User: What surface does this antibody Fv cover on its target, a TIGR02265 family protein from Archangiaceae, or possibly one domain of it?

Target: MTGDEKHMKDLTALPHSPPHGSEEELRGLLSALPEKAAVRGMLLNAVLEVVRQRGGEAAVQQCLATLGEKQFLDFFSYSSGKYLEVLYAAARLGGGDKEDFETALRHLGQQAAENFLVSAAGRTLLVLVQGDPHRLLNRLPWAILVGVSGVEVDVRTTGPWSGVLTVKGDFSPRPFVEGGFLATFEAAKVNGAKVRSWQVEPGVNAYELSWA

Starting design: VH: EVQLQESGPSLVKPSQTLSLTCSVTGDSITDGYLSWIRKFPGNKLEYMGYITYSGDTGYHPSLKSRISITRDTSKNQYYLQLNSVTTEDTATYYCASGELAVWGAGTTVTVSS VL: DIVLTQSPATLSVTPGDSVSLSCRASQSINYDLHWYQQKSHESPRLLIKYTIVLQSGIPSRFSGSGSGTDFTLSINSVETEDFGMYFCQQFYSNLFTFGGGTKLEIK

Predicted complex (target, then binder):
Amino acid sequence: MTGDEKHMKDLTALPHSPPHGSEEELRGLLSALPEKAAVRGMLLNAVLEVVRQRGGEAAVQQCLATLGEKQFLDFFSYSSGKYLEVLYAAARLGGGDKEDFETALRHLGQQAAENFLVSAAGRTLLVLVQGDPHRLLNRLPWAILVGVSGVEVDVRTTGPWSGVLTVKGDFSPRPFVEGGFLATFEAAKVNGAKVRSWQVEPGVNAYELSWA
Amino acid sequence: EVQLQESGPSLVKPSQTLSLTCSVTGDSITDGYLSWIRKFPGNKLEYMGYITYSGDTGYHPSLKSRISITRDTSKNQYYLQLNSVTTEDTATYYCASGELAVWGAGTTVTVSS
Amino acid sequence: DIVLTQSPATLSVTPGDSVSLSCRASQSINYDLHWYQQKSHESPRLLIKYTIVLQSGIPSRFSGSGSGTDFTLSINSVETEDFGMYFCQQFYSNLFTFGGGTKLEIK
């Protein structure tokens, strides 16, 4: 019997965990996205600015052309597939050749958040929280939901110096989100900020923020 | 600072084409898009559609068969054409840029015989 | 299409009153809602974006709240300059829609 030459059509039934950062991983994530999951152009532009910082305008134009776009408009919504492709492209342009992919995603999230925080929306967030980590924690659902759709976000305080966000339907890589949250707390002048995350169940992630 | 001004006829006959111009002064809108919005008698607003600086358009589904939005970037002008108008197209027409933060003064168009 | 229903259609108040204007969406739109004011013979003016972000130059007596399907514009101590039309607008969909408006008028 000759080997299988048939094209596989069902990408939702992956029998193994593909390597982080592989094309197989990306294709699996793309095939599992809900049809209506979307991201805001401002989030895409924050990530694309990291592409510009790392690979210049040529890298930006190549990325846009690959996605079939000439530009992302800040308050328009785009498919989450374009978001994942931009994330992977930007992370692959990350630090040295030996940086593991999760570390690259965390750095990308940090840089993208920094780029967002200089925008009018990001500056408004920082003004509203006035350096208070509890105010910031309670505003993170707003900050997430202006950037992505198709998720549910709950936040709870877990102590005087900690809280947890639970994101249902989470299609963002957790290291990217960790880096973004950490950079946001640092920009708000919160001392000793730490972020960690875990999967609560399939499609549901928790992000714990703590500070000194 | 971006400034917007609509111009065109104030009276159009039924079945004709309504043509309006939005002139943009101050800054260019190269990083965004320009929208057309109309306000009917009775104060109801309808988003009609947009055009980006690169020429991509999107139209309200109810208007898609008879609307055209174009631009001339060398003149910093944007154009609305609405074909086969009826009295129901009587409205004040606005152009707006950005997140609809900057609006023109508006131009009132009456469709009557 | 995402339908925005504003209520009440008309709100008659005396200057100094505090008021709330409602906008209800036909589906969840997260926080993707702007509020506009339009006075007689003027262009619409953006008051609040992303549900809660007060625009530069808008008095602090204006505030926005809500999420999902239910949104509120609040005005503490209405002033005579505040009378006019108020519209909500969603941008969750790339084809934006507006509410039917609330007319704020002097009693």

Reply: The heavy chain covers a loop bearing Lys70, Leu73, Phe75 and Phe76. The light chain shares those phenylalanines and extends over Arg40 to a helical patch around Trp142, Leu145 and Val146. Every structure and binding outcome here is computed, and none is measured.

Binder residues carry H: or L:, numbered sequentially along each chain; target residues have no prefix. The baseline is the best design so far.

User: How should H:Y50S rank against the starting baseline?

Reply: Far below it in predicted binding. In CDR-H2, H:Tyr50 lies against Phe76, which serine no longer holds. L:Tyr50 also loses its packing on Trp142. New contacts with Lys70, Gln71 and Leu73 apparently cannot compensate.

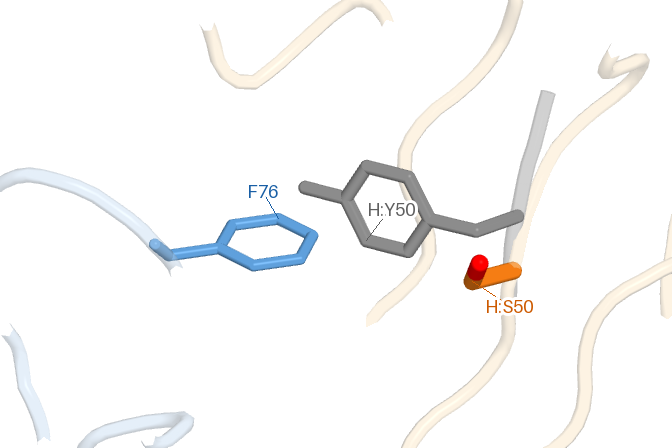
H:Y50S near Phe76, with the old side chain gray, the new one orange and the target blue, as in all close-ups. Here and below, any dashes link polar atoms that lie close in one sampled model; the text follows the consensus of the predictions, so the two can differ.

User: Would H:Y50R outcompete the baseline?

Reply: Plausibly not; the predictions have them evenly matched. Arginine keeps the Phe76 contact, and its flat, charged tip can suit an aromatic face. Alongside serine, this suggests that reach matters more than having a ring. Tyrosine stays.

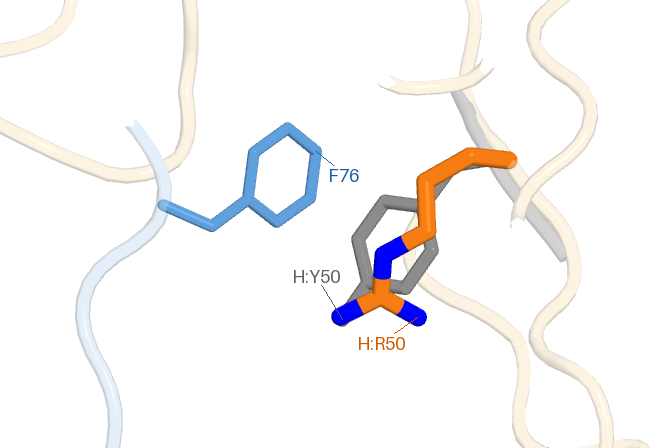
H:Y50R near Phe76, with the old binder overlaid on the new pose.

User: Suppose L:F96L were present. Would binding be poorer?

Reply: No, it is predicted to be about as good. This CDR-L3 phenylalanine touches Phe76, whereas leucine finds no lasting partner, and L:Phe91 loses its backbone hydrogen bond to Arg40. Both contacts seem dispensable here, but the baseline stands.

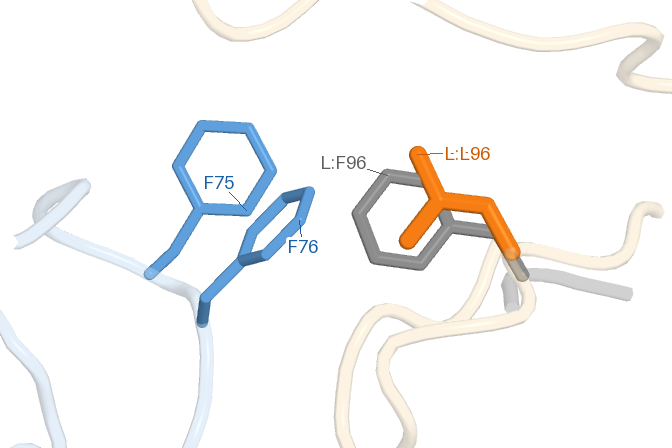
L:F96L beside Phe75 and Phe76.

User: How does L:N94T stack up?

Reply: Roughly level in modelled binding, so it is not kept. L:Asn94, also in CDR-L3, rests on Phe76 and hydrogen-bonds to the Ser77 backbone. Threonine gives up both, suggesting that they contribute little overall.

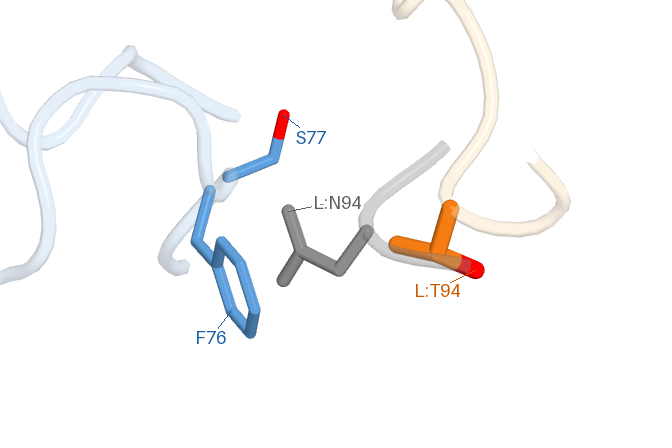
L:N94T beside Phe76 and Ser77.

User: Where should H:D31E rank?

Reply: Level with the baseline, by prediction. In CDR-H1, aspartate only grazes Gln71 and Leu73. The longer glutamate comes with a backbone hydrogen bond to Gln71 and a salt bridge from H:Asp56 to Lys70. Water may compete for such polar contacts, limiting their value. Aspartate stays.

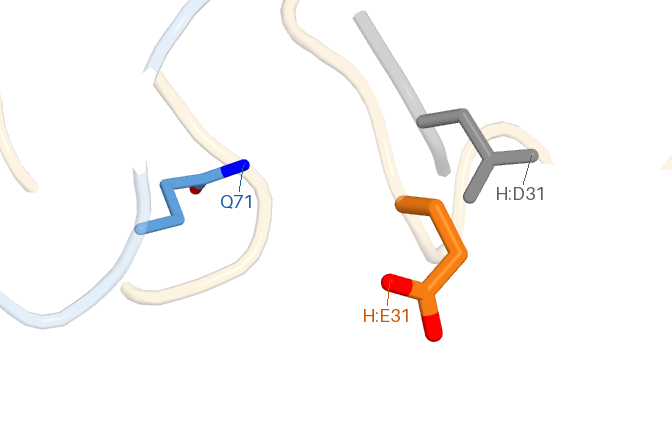
H:D31E next to Gln71.

User: Would L:V53Y outcompete the baseline?

Reply: No, it is predicted to lose by a wide margin. This CDR-L2 valine sits against Thr124 and Trp142, while tyrosine keeps only Thr124. The ring is probably too bulky to fit between the helices, and the Lys70 salt bridge, which appears again, does not rescue it.

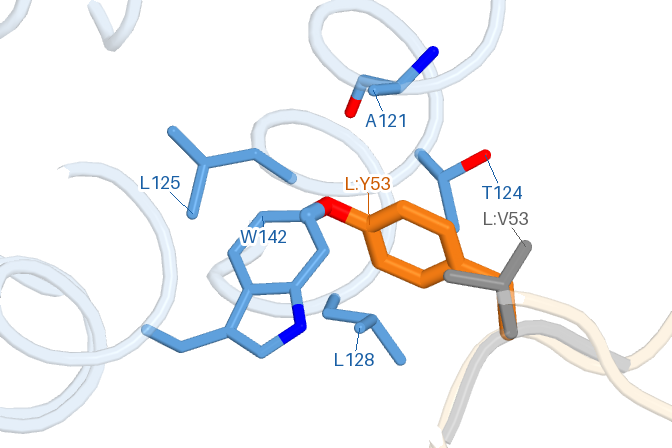
L:V53Y among Ala121, Thr124, Leu125, Leu128 and Trp142.

User: Suppose H:S54Y and L:N94Y were both present. Would binding suffer?

Reply: No, it is expected to stay about the same. In CDR-H2, tyrosine extends serine's Lys70 contact to Gln71. Meanwhile, L:Tyr94 loses asparagine's hold on Phe76 and Ser77, and L:Tyr50 stops packing against Trp142. Gains and losses may cancel, or all may be small. Neither replacement is kept.

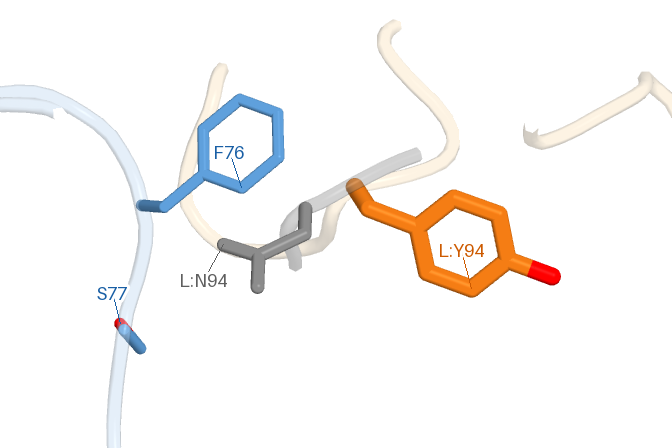
L:N94Y beside Phe76 and Ser77.

User: How does H:Y33E with H:S54Y stack up?

Reply: Ahead in predicted binding, making this the new baseline. In CDR-H1, H:Tyr33 touches Leu73 and Phe76; glutamate touches Leu73 and Phe75, presumably through its carbon stem. H:Tyr54 again spans Lys70 and Gln71, offering more surface than serine. Neither replacement appears alone, so the credit belongs to the pair.

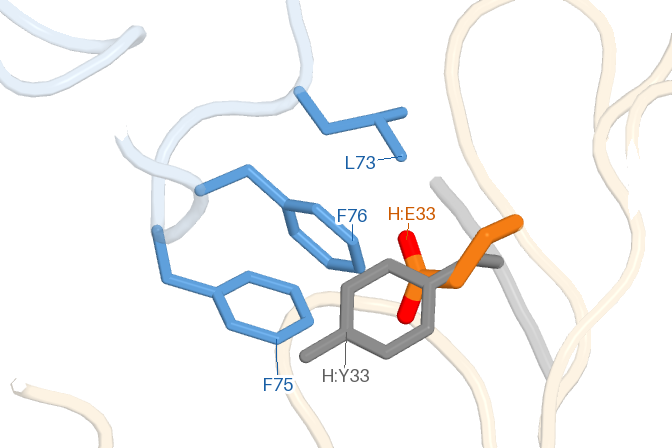
H:Y33E among Leu73, Phe75 and Phe76.

User: How should H:Y53M rank against that baseline?

Reply: Level with it in the predictions. Tyrosine and methionine both just brush Gln71, so this CDR-H2 position seems peripheral. H:Glu33 loses its Phe75 contact at no evident cost. Tyrosine remains.

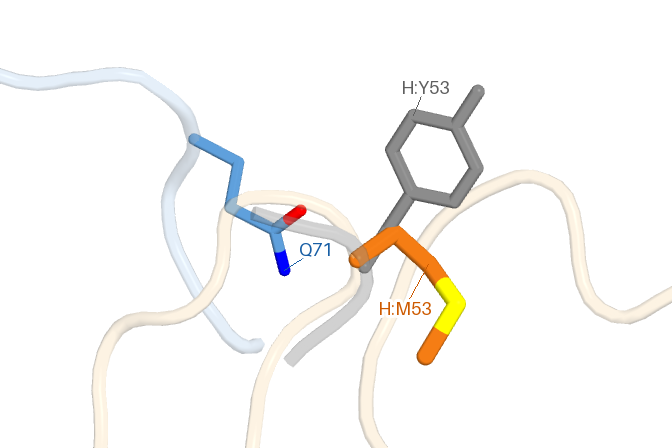
H:Y53M next to Gln71.

User: Would L:Y31L outcompete the baseline?

Reply: No, its predicted binding is far weaker. Both residues contact Trp142 and Leu145 from CDR-L1, so the contacts alone do not explain the drop. A broad, flat ring may cover this patch better than a branched side chain.

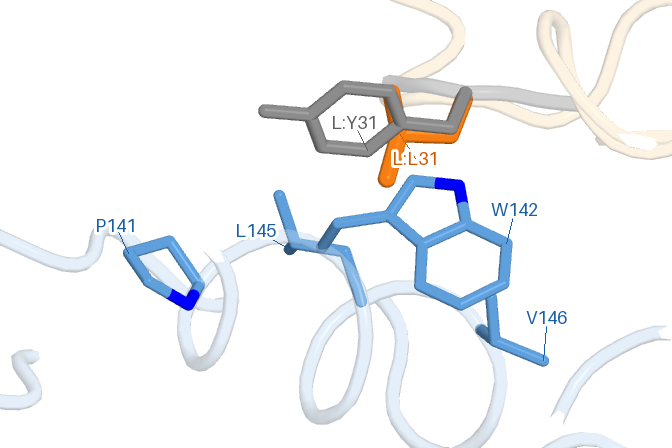
L:Y31L facing Pro141, Trp142, Leu145 and Val146.

User: Suppose L:F96W were present. Would this be a poorer binder?

Reply: No, it is modelled as about equally good. Phenylalanine now touches Phe75 and Phe76, but tryptophan holds only Phe76. Phe75 leaves H:Glu33 and meets L:His34, L:Lys49 and L:Tyr50. The larger ring seems to redistribute packing without improving it, and is not kept.

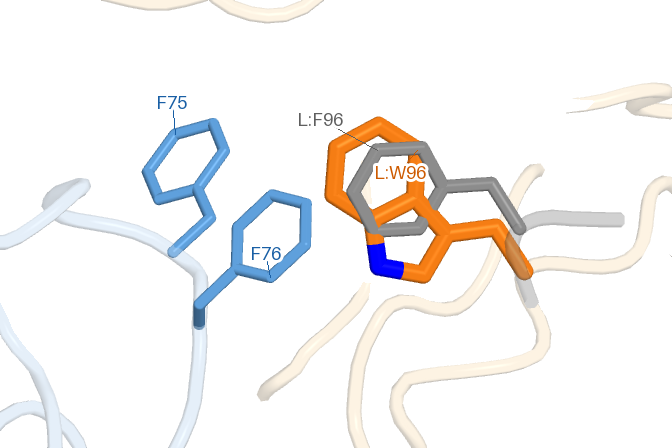
L:F96W beside Phe75 and Phe76.

User: How does L:D32Q stack up?

Reply: Ahead in predicted binding, and it becomes the baseline. This CDR-L1 aspartate forms a salt bridge with Arg40. Glutamine instead leans on Arg40 and hydrogen-bonds to the backbone of Leu145 and Val146. L:Tyr92 gains a backbone hydrogen bond to Arg40, while packing is lost between L:Phe91 and Arg40 and between H:Glu33 and Phe75. Glutamine is longer and can donate hydrogen bonds, which plausibly outweighs the lost charge pairing.

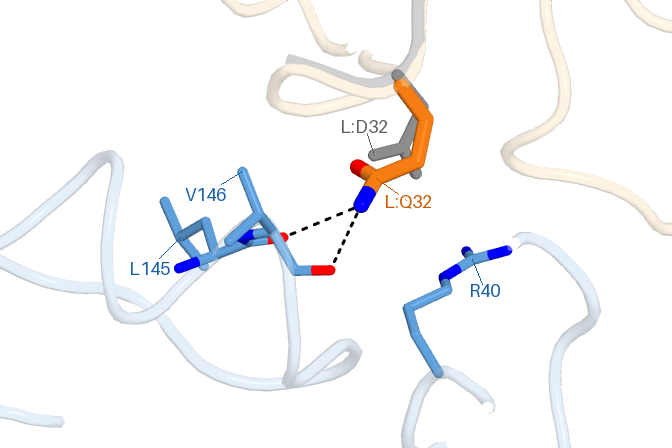
L:D32Q among Arg40, Leu145 and Val146.

User: Where should L:N30F rank?

Reply: Below the baseline in computed binding. Asparagine and phenylalanine both touch Leu145 from CDR-L1, leaving the decline unexplained by contacts. The ring may add greasy bulk without finding another partner.

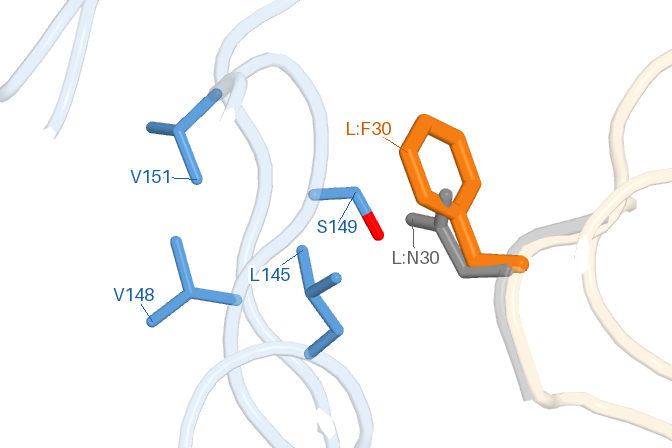
L:N30F near Leu145, Val148, Ser149 and Val151.

User: Would L:F91N outcompete the baseline?

Reply: Yes, the predictions say it would, so it is carried forward. In CDR-L3, asparagine preserves phenylalanine's Phe75 packing and backbone hydrogen bond to Arg40, and adds a hydrogen bond to the Phe75 backbone. H:Glu33 gains Phe76, H:Thr52 gains Leu73, and H:Asp56 pairs with Lys70, although L:Gln32 and L:Tyr92 release Arg40. The small amide may help by satisfying backbone that a ring can only cover.

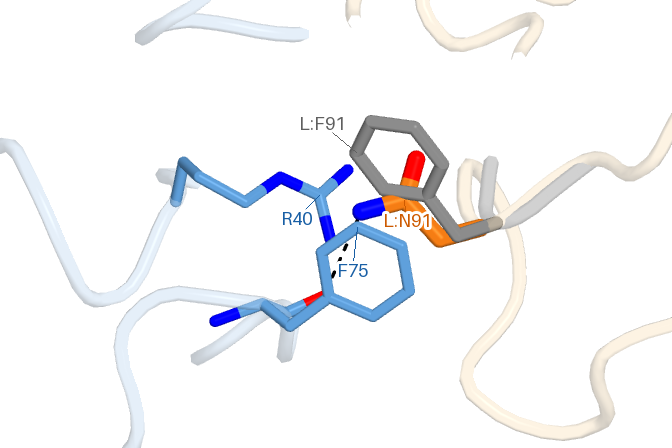
L:F91N beside Arg40 and Phe75.

User: Suppose L:Y31S and L:F96Y were both present. Would binding be poorer?

Reply: Yes, it is predicted to be poorer, so the baseline stands. L:Ser31 keeps Leu145 but loses Trp142, while L:Tyr96 retains Phe75 and Phe76. Arg40 regains contacts, but the heavy chain loses some with Gln71, Leu73 and Phe75. Given the leucine result, removing the ring at L:31 is a plausible cause, though the replacements cannot be separated.

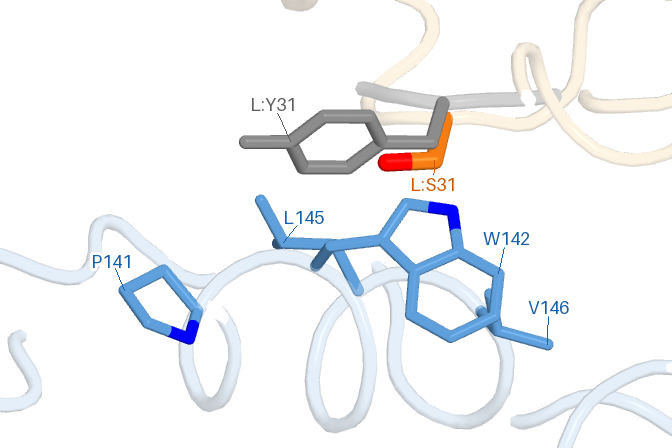
L:Y31S facing Pro141, Trp142, Leu145 and Val146.

User: Which design is best overall, and what does this target want?

Reply: The design carrying H:Y33E, H:S54Y, L:D32Q and L:F91N is predicted to bind far better than the start, with a confidently modelled interface.

Final design: VH: EVQLQESGPSLVKPSQTLSLTCSVTGDSITDGELSWIRKFPGNKLEYMGYITYYGDTGYHPSLKSRISITRDTSKNQYYLQLNSVTTEDTATYYCASGELAVWGAGTTVTVSS VL: DIVLTQSPATLSVTPGDSVSLSCRASQSINYQLHWYQQKSHESPRLLIKYTIVLQSGIPSRFSGSGSGTDFTLSINSVETEDFGMYFCQQNYSNLFTFGGGTKLEIK

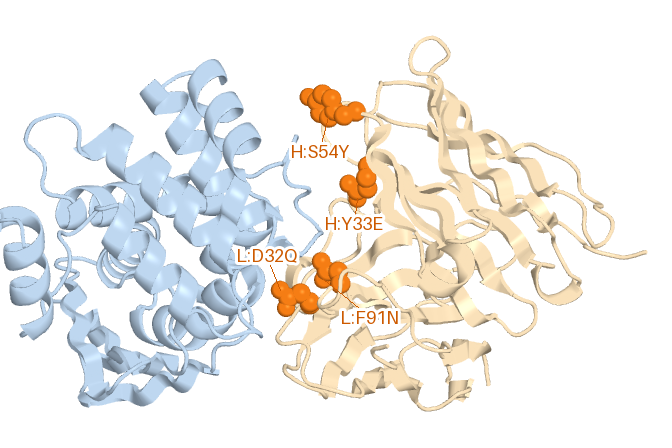
The final complex, with the target pale blue, the binder pale orange and side chains that differ from the start as orange spheres.

The predictions favor close packing on two aromatic patches. Around Trp142, they prefer tyrosine at L:31 and a compact valine at L:53. Against Phe76, H:50 needs reach, which tyrosine or arginine supplies. Along the same target loop, H:Glu33 and H:Tyr54 are favored as a pair.

They also favor neutral amides that meet target backbone: glutamine at L:32 for Leu145 and Val146, and asparagine at L:91 for Phe75. H:31, H:53, L:94 and L:96 tolerate the replacements tried singly, without a clear gain.

They argue against shrinking H:50 to serine, removing the ring at L:31, or putting bulky aromatics at L:53 or L:30.